The starting design, a 75-residue minibinder, sat against an SseB N-terminal domain-containing protein, with its second strand paired to a target strand and its first helix lying alongside.

Target sequence: MNTPAHDNSATPARRALDALADNTEDRTAMDTLASSDVLVPVPDDAGDGDAMDPGVVALPVIERSGAEPVVPVFTSEPAMAELLPYVSRYRVVPLGALASQWPADELALSIDAGSEHPLTLTSEGVRTLLARP

Starting design: SIRVEMDVTPAAARRLRRFREAMWPSLQANLPGERDRLVLQNRRTGKAYLILRPEARRDGAGRPFVRLIMRELPR

Structure prediction before any mutation:
Amino acid sequence: MNTPAHDNSATPARRALDALADNTEDRTAMDTLASSDVLVPVPDDAGDGDAMDPGVVALPVIERSGAEPVVPVFTSEPAMAELLPYVSRYRVVPLGALASQWPADELALSIDAGSEHPLTLTSEGVRTLLARP
Amino acid sequence: SIRVEMDVTPAAARRLRRFREAMWPSLQANLPGERDRLVLQNRRTGKAYLILRPEARRDGAGRPFVRLIMRELPR
């Protein structure tokens, strides 16, 4: 918590989101974000022993009127806990890798929804701005 | 898009339902939408499926299972 480094103790991903709120064209911030890990909420796990195919993962999606359905992800545990206080499990993945294997056209991505400076990208934005080889 | 089915155990279905229920109130408040859903992605093929609804069923031996009715999402 604290915070010795105070405002600079924020993770690079948090700082990148803040920079993008100031300048949506900040390519350095976008690259930093793409290089960062994100938390993807997953179901409570009584182990990996459910009967589902082990190669299948679940992603939450919110359908919206007039916009692409959206997958929420988070840059930190505090950011996730703030929006999703009852969800305790997540996968940690590099955002660029997630974007490179983005599951579908017209599926949007929301990063740190509910925070002061969230970012939402269309499916095209995910592929063109975040995907990394 | 094409409709697809996946059969899961009742325990797996309950786990997915509880996940939705744990998330939905907060997501609704912060990302208003008409409906929450889950997408299942097969990591080996990259194909993704939107779950439309679960259906409770029994097999030929009378054992319960849940059939997930899904729509494959275009890539």

Backbone hydrogen bonds joined binder residues 34 to 43 to the target's Gly55–Glu63 stretch. From the helix, Phe19, Met23 and Leu27 covered a hydrophobic patch including target Pro41, Pro60, Ile62 and Leu84. Every structure and binding effect described here was computed, not measured.

The first variant combined Leu38Ala and Leu73Phe in the binder and was predicted to bind more weakly. Leu38 had grazed target Leu59 and Pro60, while Leu73, in a loop, rested on target Ala104. No reliable model of the complex emerged, and the two effects could not be separated.

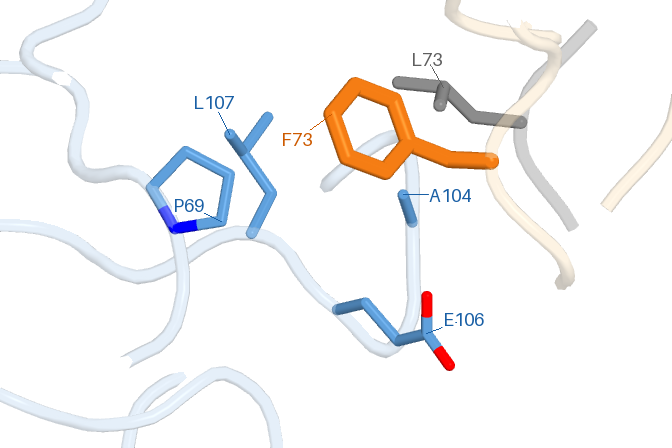
Binder Leu73Phe near target Ala104, Glu106 and Leu107, with the old side chain gray, the new one orange and target residues blue. Only one of the repeated predictions is pictured each time, with dashes for its possible hydrogen bonds; the description keeps to bonds found in a majority of the models.

With Thr9Ile, predicted binding was far weaker. This loop threonine had lain against target Ala51. Isoleucine is larger and lacks the hydroxyl, so it may have fitted poorly there, although the variant could not be placed with confidence.

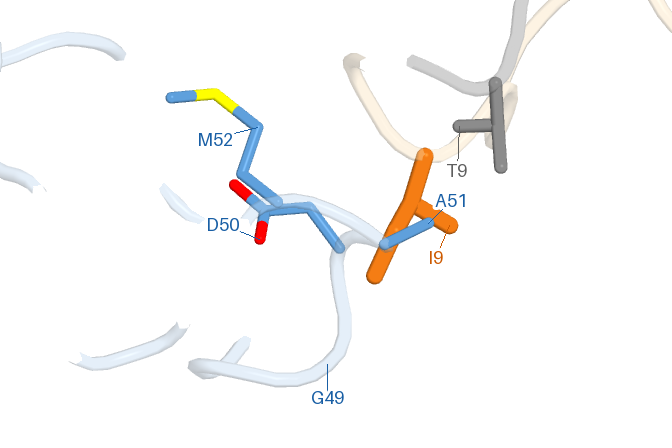
Thr9Ile, laid onto the earlier design's pose, beside target Asp50, Ala51 and Met52.

Gln41Met with Ala48Lys weakened predicted binding. Both original strand residues had touched target Pro103, and Gln41 hydrogen-bonded to the backbone of target Gln101. Methionine has no amide for such a bond and lysine adds length and charge, but the new arrangement was too uncertain to confirm either explanation.

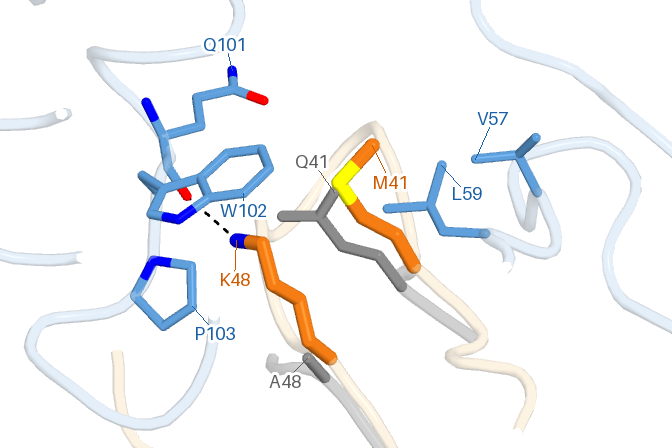
Gln41Met and Ala48Lys near target Gln101, Trp102 and Pro103.

A variant carrying Phe19Trp and Leu40Phe was predicted to bind far more weakly. Phe19 had nestled among target Pro41, Val42, Pro43 and Pro60, and Leu40 against target Met52, Val56 and Ala58. Enlarging both may have crowded these sites, though no dependable structure showed it.

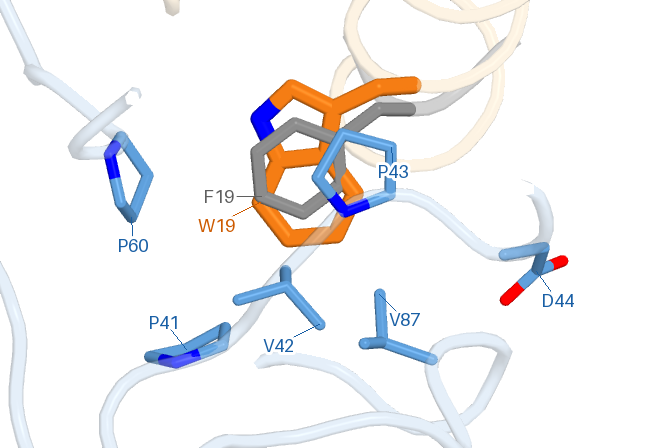
Phe19Trp among target Pro41, Val42, Pro43 and Pro60.

Two helix substitutions, Ala12Ile and Met23Ser, sharply weakened predicted binding and left the binder's placement unresolved. Ala12 had met target Met52, where isoleucine might not fit. Met23 had covered target Pro60 and Val87, which a short, polar serine would probably do poorly.

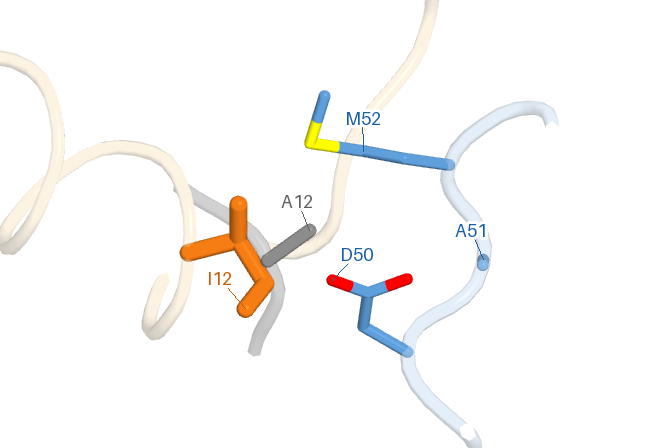
Ala12Ile, laid onto the earlier design's pose, near target Asp50, Ala51 and Met52.

Phe19Leu with Leu40Trp gave much weaker predicted binding, without a trustworthy complex. Leucine removed the aromatic ring from the target's proline-rich patch, while tryptophan added bulk where Leu40 had met target Val56 and Ala58. Either could have been responsible.

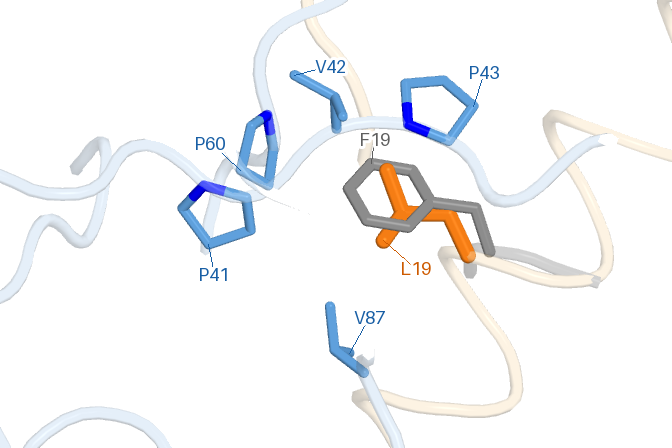
Phe19Leu beside target Pro41, Pro43 and Pro60.

The Glu34Ala variant was predicted to bind far more tightly and became the working design. In the loop before the pairing strand, Glu34 had hydrogen-bonded to target Ser65 and the backbone of target Glu63; alanine only skimmed target residues 62 to 64. Removing a negative charge near Glu63 may have relieved repulsion. Packing also shifted: binder Arg37 gained target Val61 and binder Val39 gained target Leu59 and Leu107, while contacts with target Pro103 and Ala104 loosened.

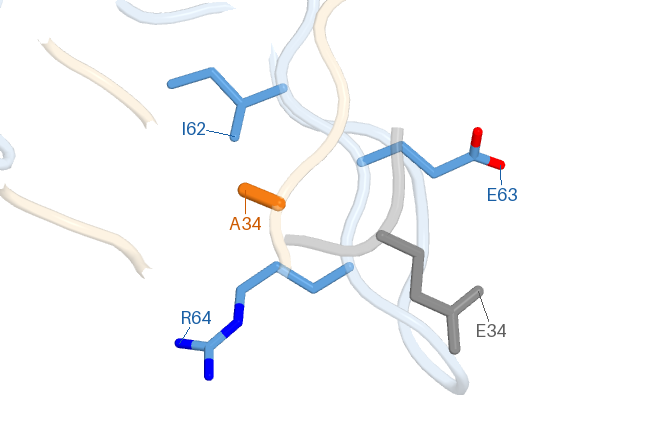
Glu34Ala near target Ile62, Glu63 and Arg64, with the old binder laid onto the new pose.

Adding Asn30His and Pro32Trp made predicted binding far weaker. At the helix end, Asn30 had only brushed target Glu82 and Leu83, as the loop's Pro32 had target Arg64. These slight contacts did not explain the loss, and the variant gave no reliable pose.

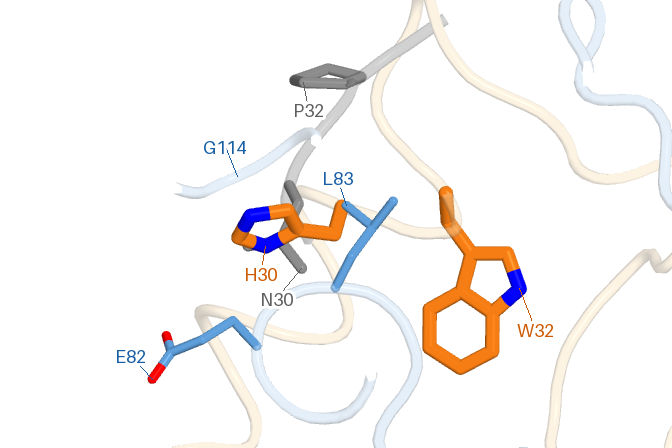
Asn30His and Pro32Trp with target Glu82, Leu83 and Gly114.

Ala48Arg alone was predicted to weaken binding greatly. The third-strand alanine had sat just within reach of target Pro103. The arginine's position was uncertain, but together with the earlier lysine variant, the result suggested little tolerance for a long, positive side chain here.

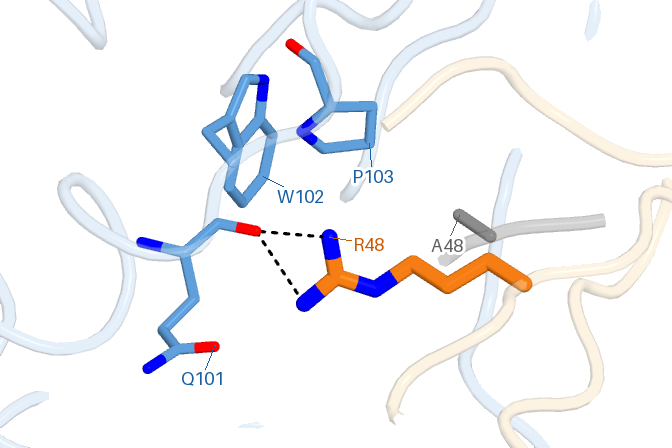
Ala48Arg beside target Gln101, Trp102 and Pro103.

In the helix, Arg15Asn led to weaker predicted binding. Arginine had stretched across target Pro43, Asp44 and Ala46. Asparagine kept the Ala46 contact and hydrogen-bonded to the Asp44 backbone, but this acidic target loop probably favored arginine's reach and positive charge.

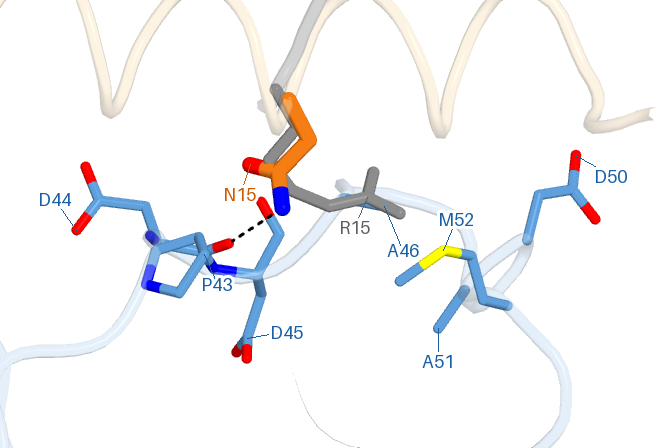
Arg15Asn against target Pro43, Asp44, Ala46 and Asp50.

Thr9Pro and Asp36Val together were predicted to tighten binding greatly, and both entered the working design. Pro9 settled against target Asp50, which threonine had by then only grazed, while binder position 36 remained at the fringe of target Val61. Among other shifts, binder Arg15 gained target Asp45 and binder Gln41 regained target Pro103. Proline may have stiffened the loop before the helix, and valine suits a strand while removing a negative charge, but neither was tested alone.

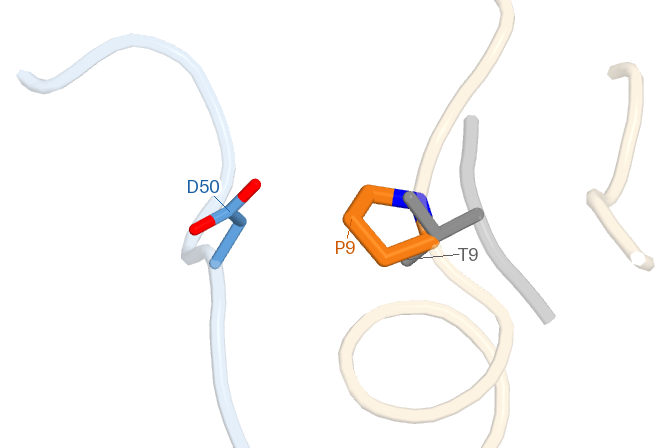
Thr9Pro next to target Asp50.

At the binder's C-terminus, Arg75Gln left predicted binding about the same and was not kept. Arginine had made only glancing contacts. Glutamine lay against target Pro103 and hydrogen-bonded to its backbone, and its own backbone bonded to target Arg127, without evident benefit.

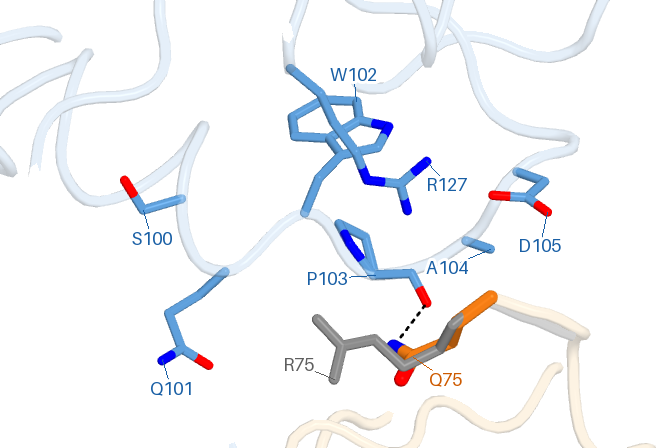
Arg75Gln near target Pro103 and Arg127.

Arg43Gln made no appreciable difference to predicted binding, so arginine stayed. Both versions of this loop residue bonded backbone to backbone with target Gly55 and touched target Val57, suggesting that the charge mattered little.

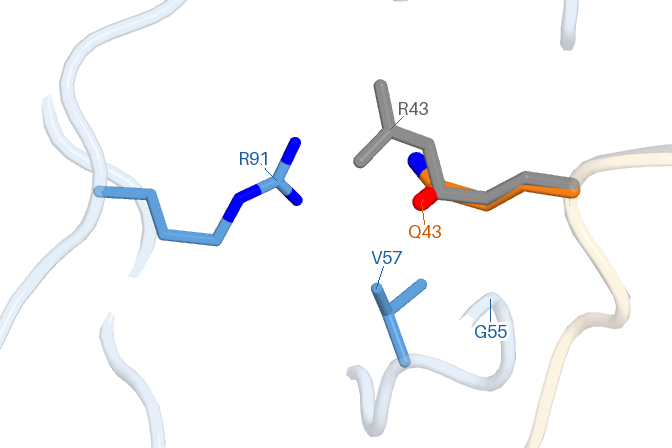
Arg43Gln beside target Gly55 and Val57.

The variant with Val39Trp and Gln41Trp was predicted to bind more weakly. Strand pairing survived, and the rings reached further, Trp39 to target Ala104 and Leu107, and Trp41 to target Leu59 and Leu98. However, the hydrogen bond to target Gln101 disappeared, as did binder Ala48's packing on target Pro103. The added hydrophobic contact apparently did not compensate.

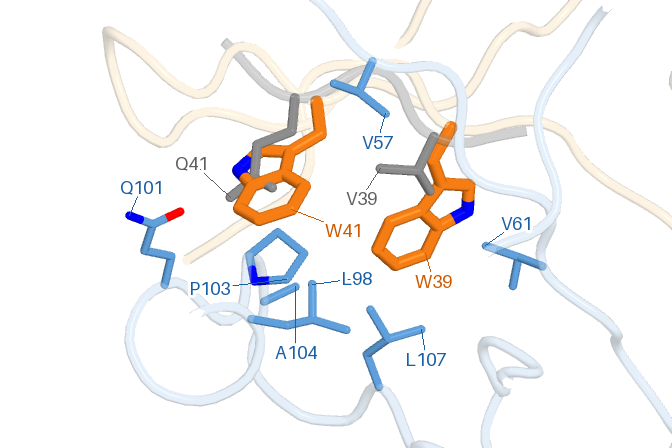
Gln41Trp and Val39Trp among target Val61, Leu98, Gln101, Pro103 and Leu107.

With Arg37Glu, predicted binding was essentially unchanged, and the working design stood. A salt bridge to target Glu63 gave way to neighboring like charges, yet packing on Glu63 and the backbone bond to target Val61 persisted. This strand position seemed to depend little on charge.

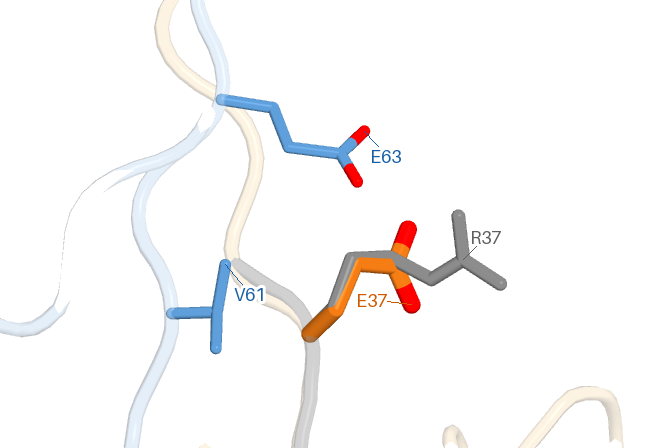
Arg37Glu opposite target Val61 and Glu63.

Pro25Asp with Ser26Gln was predicted to bind more tightly, and both helix substitutions were carried forward. Asp25 gave up proline's contact with target Tyr86. Gln26 kept serine's contacts with target Leu84 and Pro85 and also reached Tyr86, hydrogen-bonding to its backbone, while binder Met23 gained target Pro41. The longer side chain, the removal of a proline from the helix, or both may have helped.

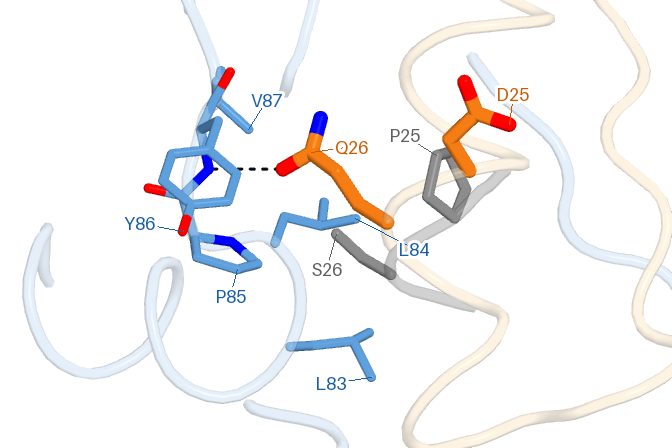
Ser26Gln and Pro25Asp beside target Leu84, Pro85 and Tyr86.

Asn42Gly with Arg75Tyr weakened predicted binding. Binder position 42 stayed in marginal contact with target Gly55, but glycine may have loosened the pairing strand. Tyrosine lost the packing that Arg75 now made on target Pro103 and only brushed target Ala104 and Arg127. Further away, binder Pro9 and Arg15 lost contacts with target Asp50.

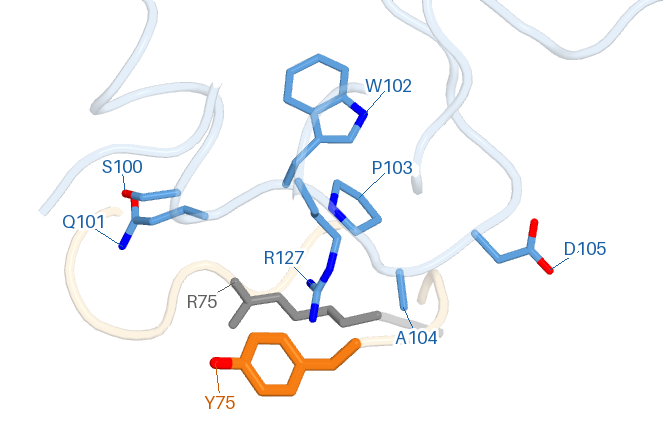
Arg75Tyr near target Pro103, Ala104 and Arg127.

The best design overall carried Thr9Pro, Pro25Asp, Ser26Gln, Glu34Ala and Asp36Val. It was predicted to bind far more tightly than the start, with a confidently modelled interface.

Final design: SIRVEMDVPPAAARRLRRFREAMWDQLQANLPGARVRLVLQNRRTGKAYLILRPEARRDGAGRPFVRLIMRELPR

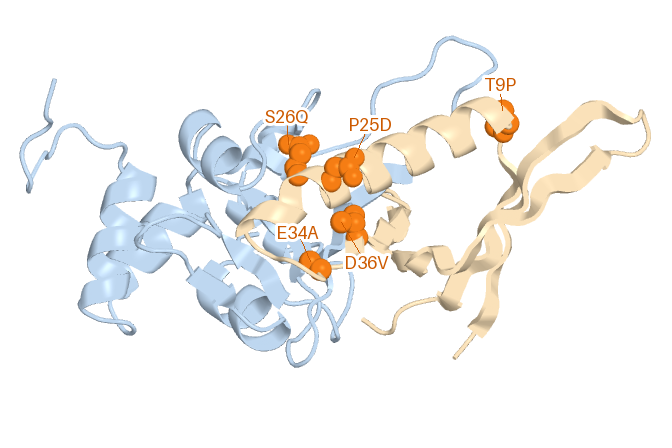
The whole final complex, with the target pale blue, the binder pale orange and side chains that differ from the start as orange spheres.

For this target, the predictions favor a binder strand paired through the backbones of positions 35, 37, 39, 41 and 43, with moderate hydrophobic side chains at 39 and 40 and a glutamine at 41 to reach target Gln101. Alongside it, they favor a helix that lays Phe19, Met23 and Leu27 on the hydrophobic patch, offers Arg15 to the acidic loop and extends Gln26 to target Tyr86. Binder position 34 does better with alanine than glutamate, while Pro9 with Val36, and Asp25 with Gln26, are supported as pairs. Arginine appears dispensable at 37, 43 and 75. The changes to avoid are isoleucine at 9, long positive side chains at 48 and, judging from paired substitutions only, large aromatics at 39 to 41 or disruption of the helix's hydrophobic face.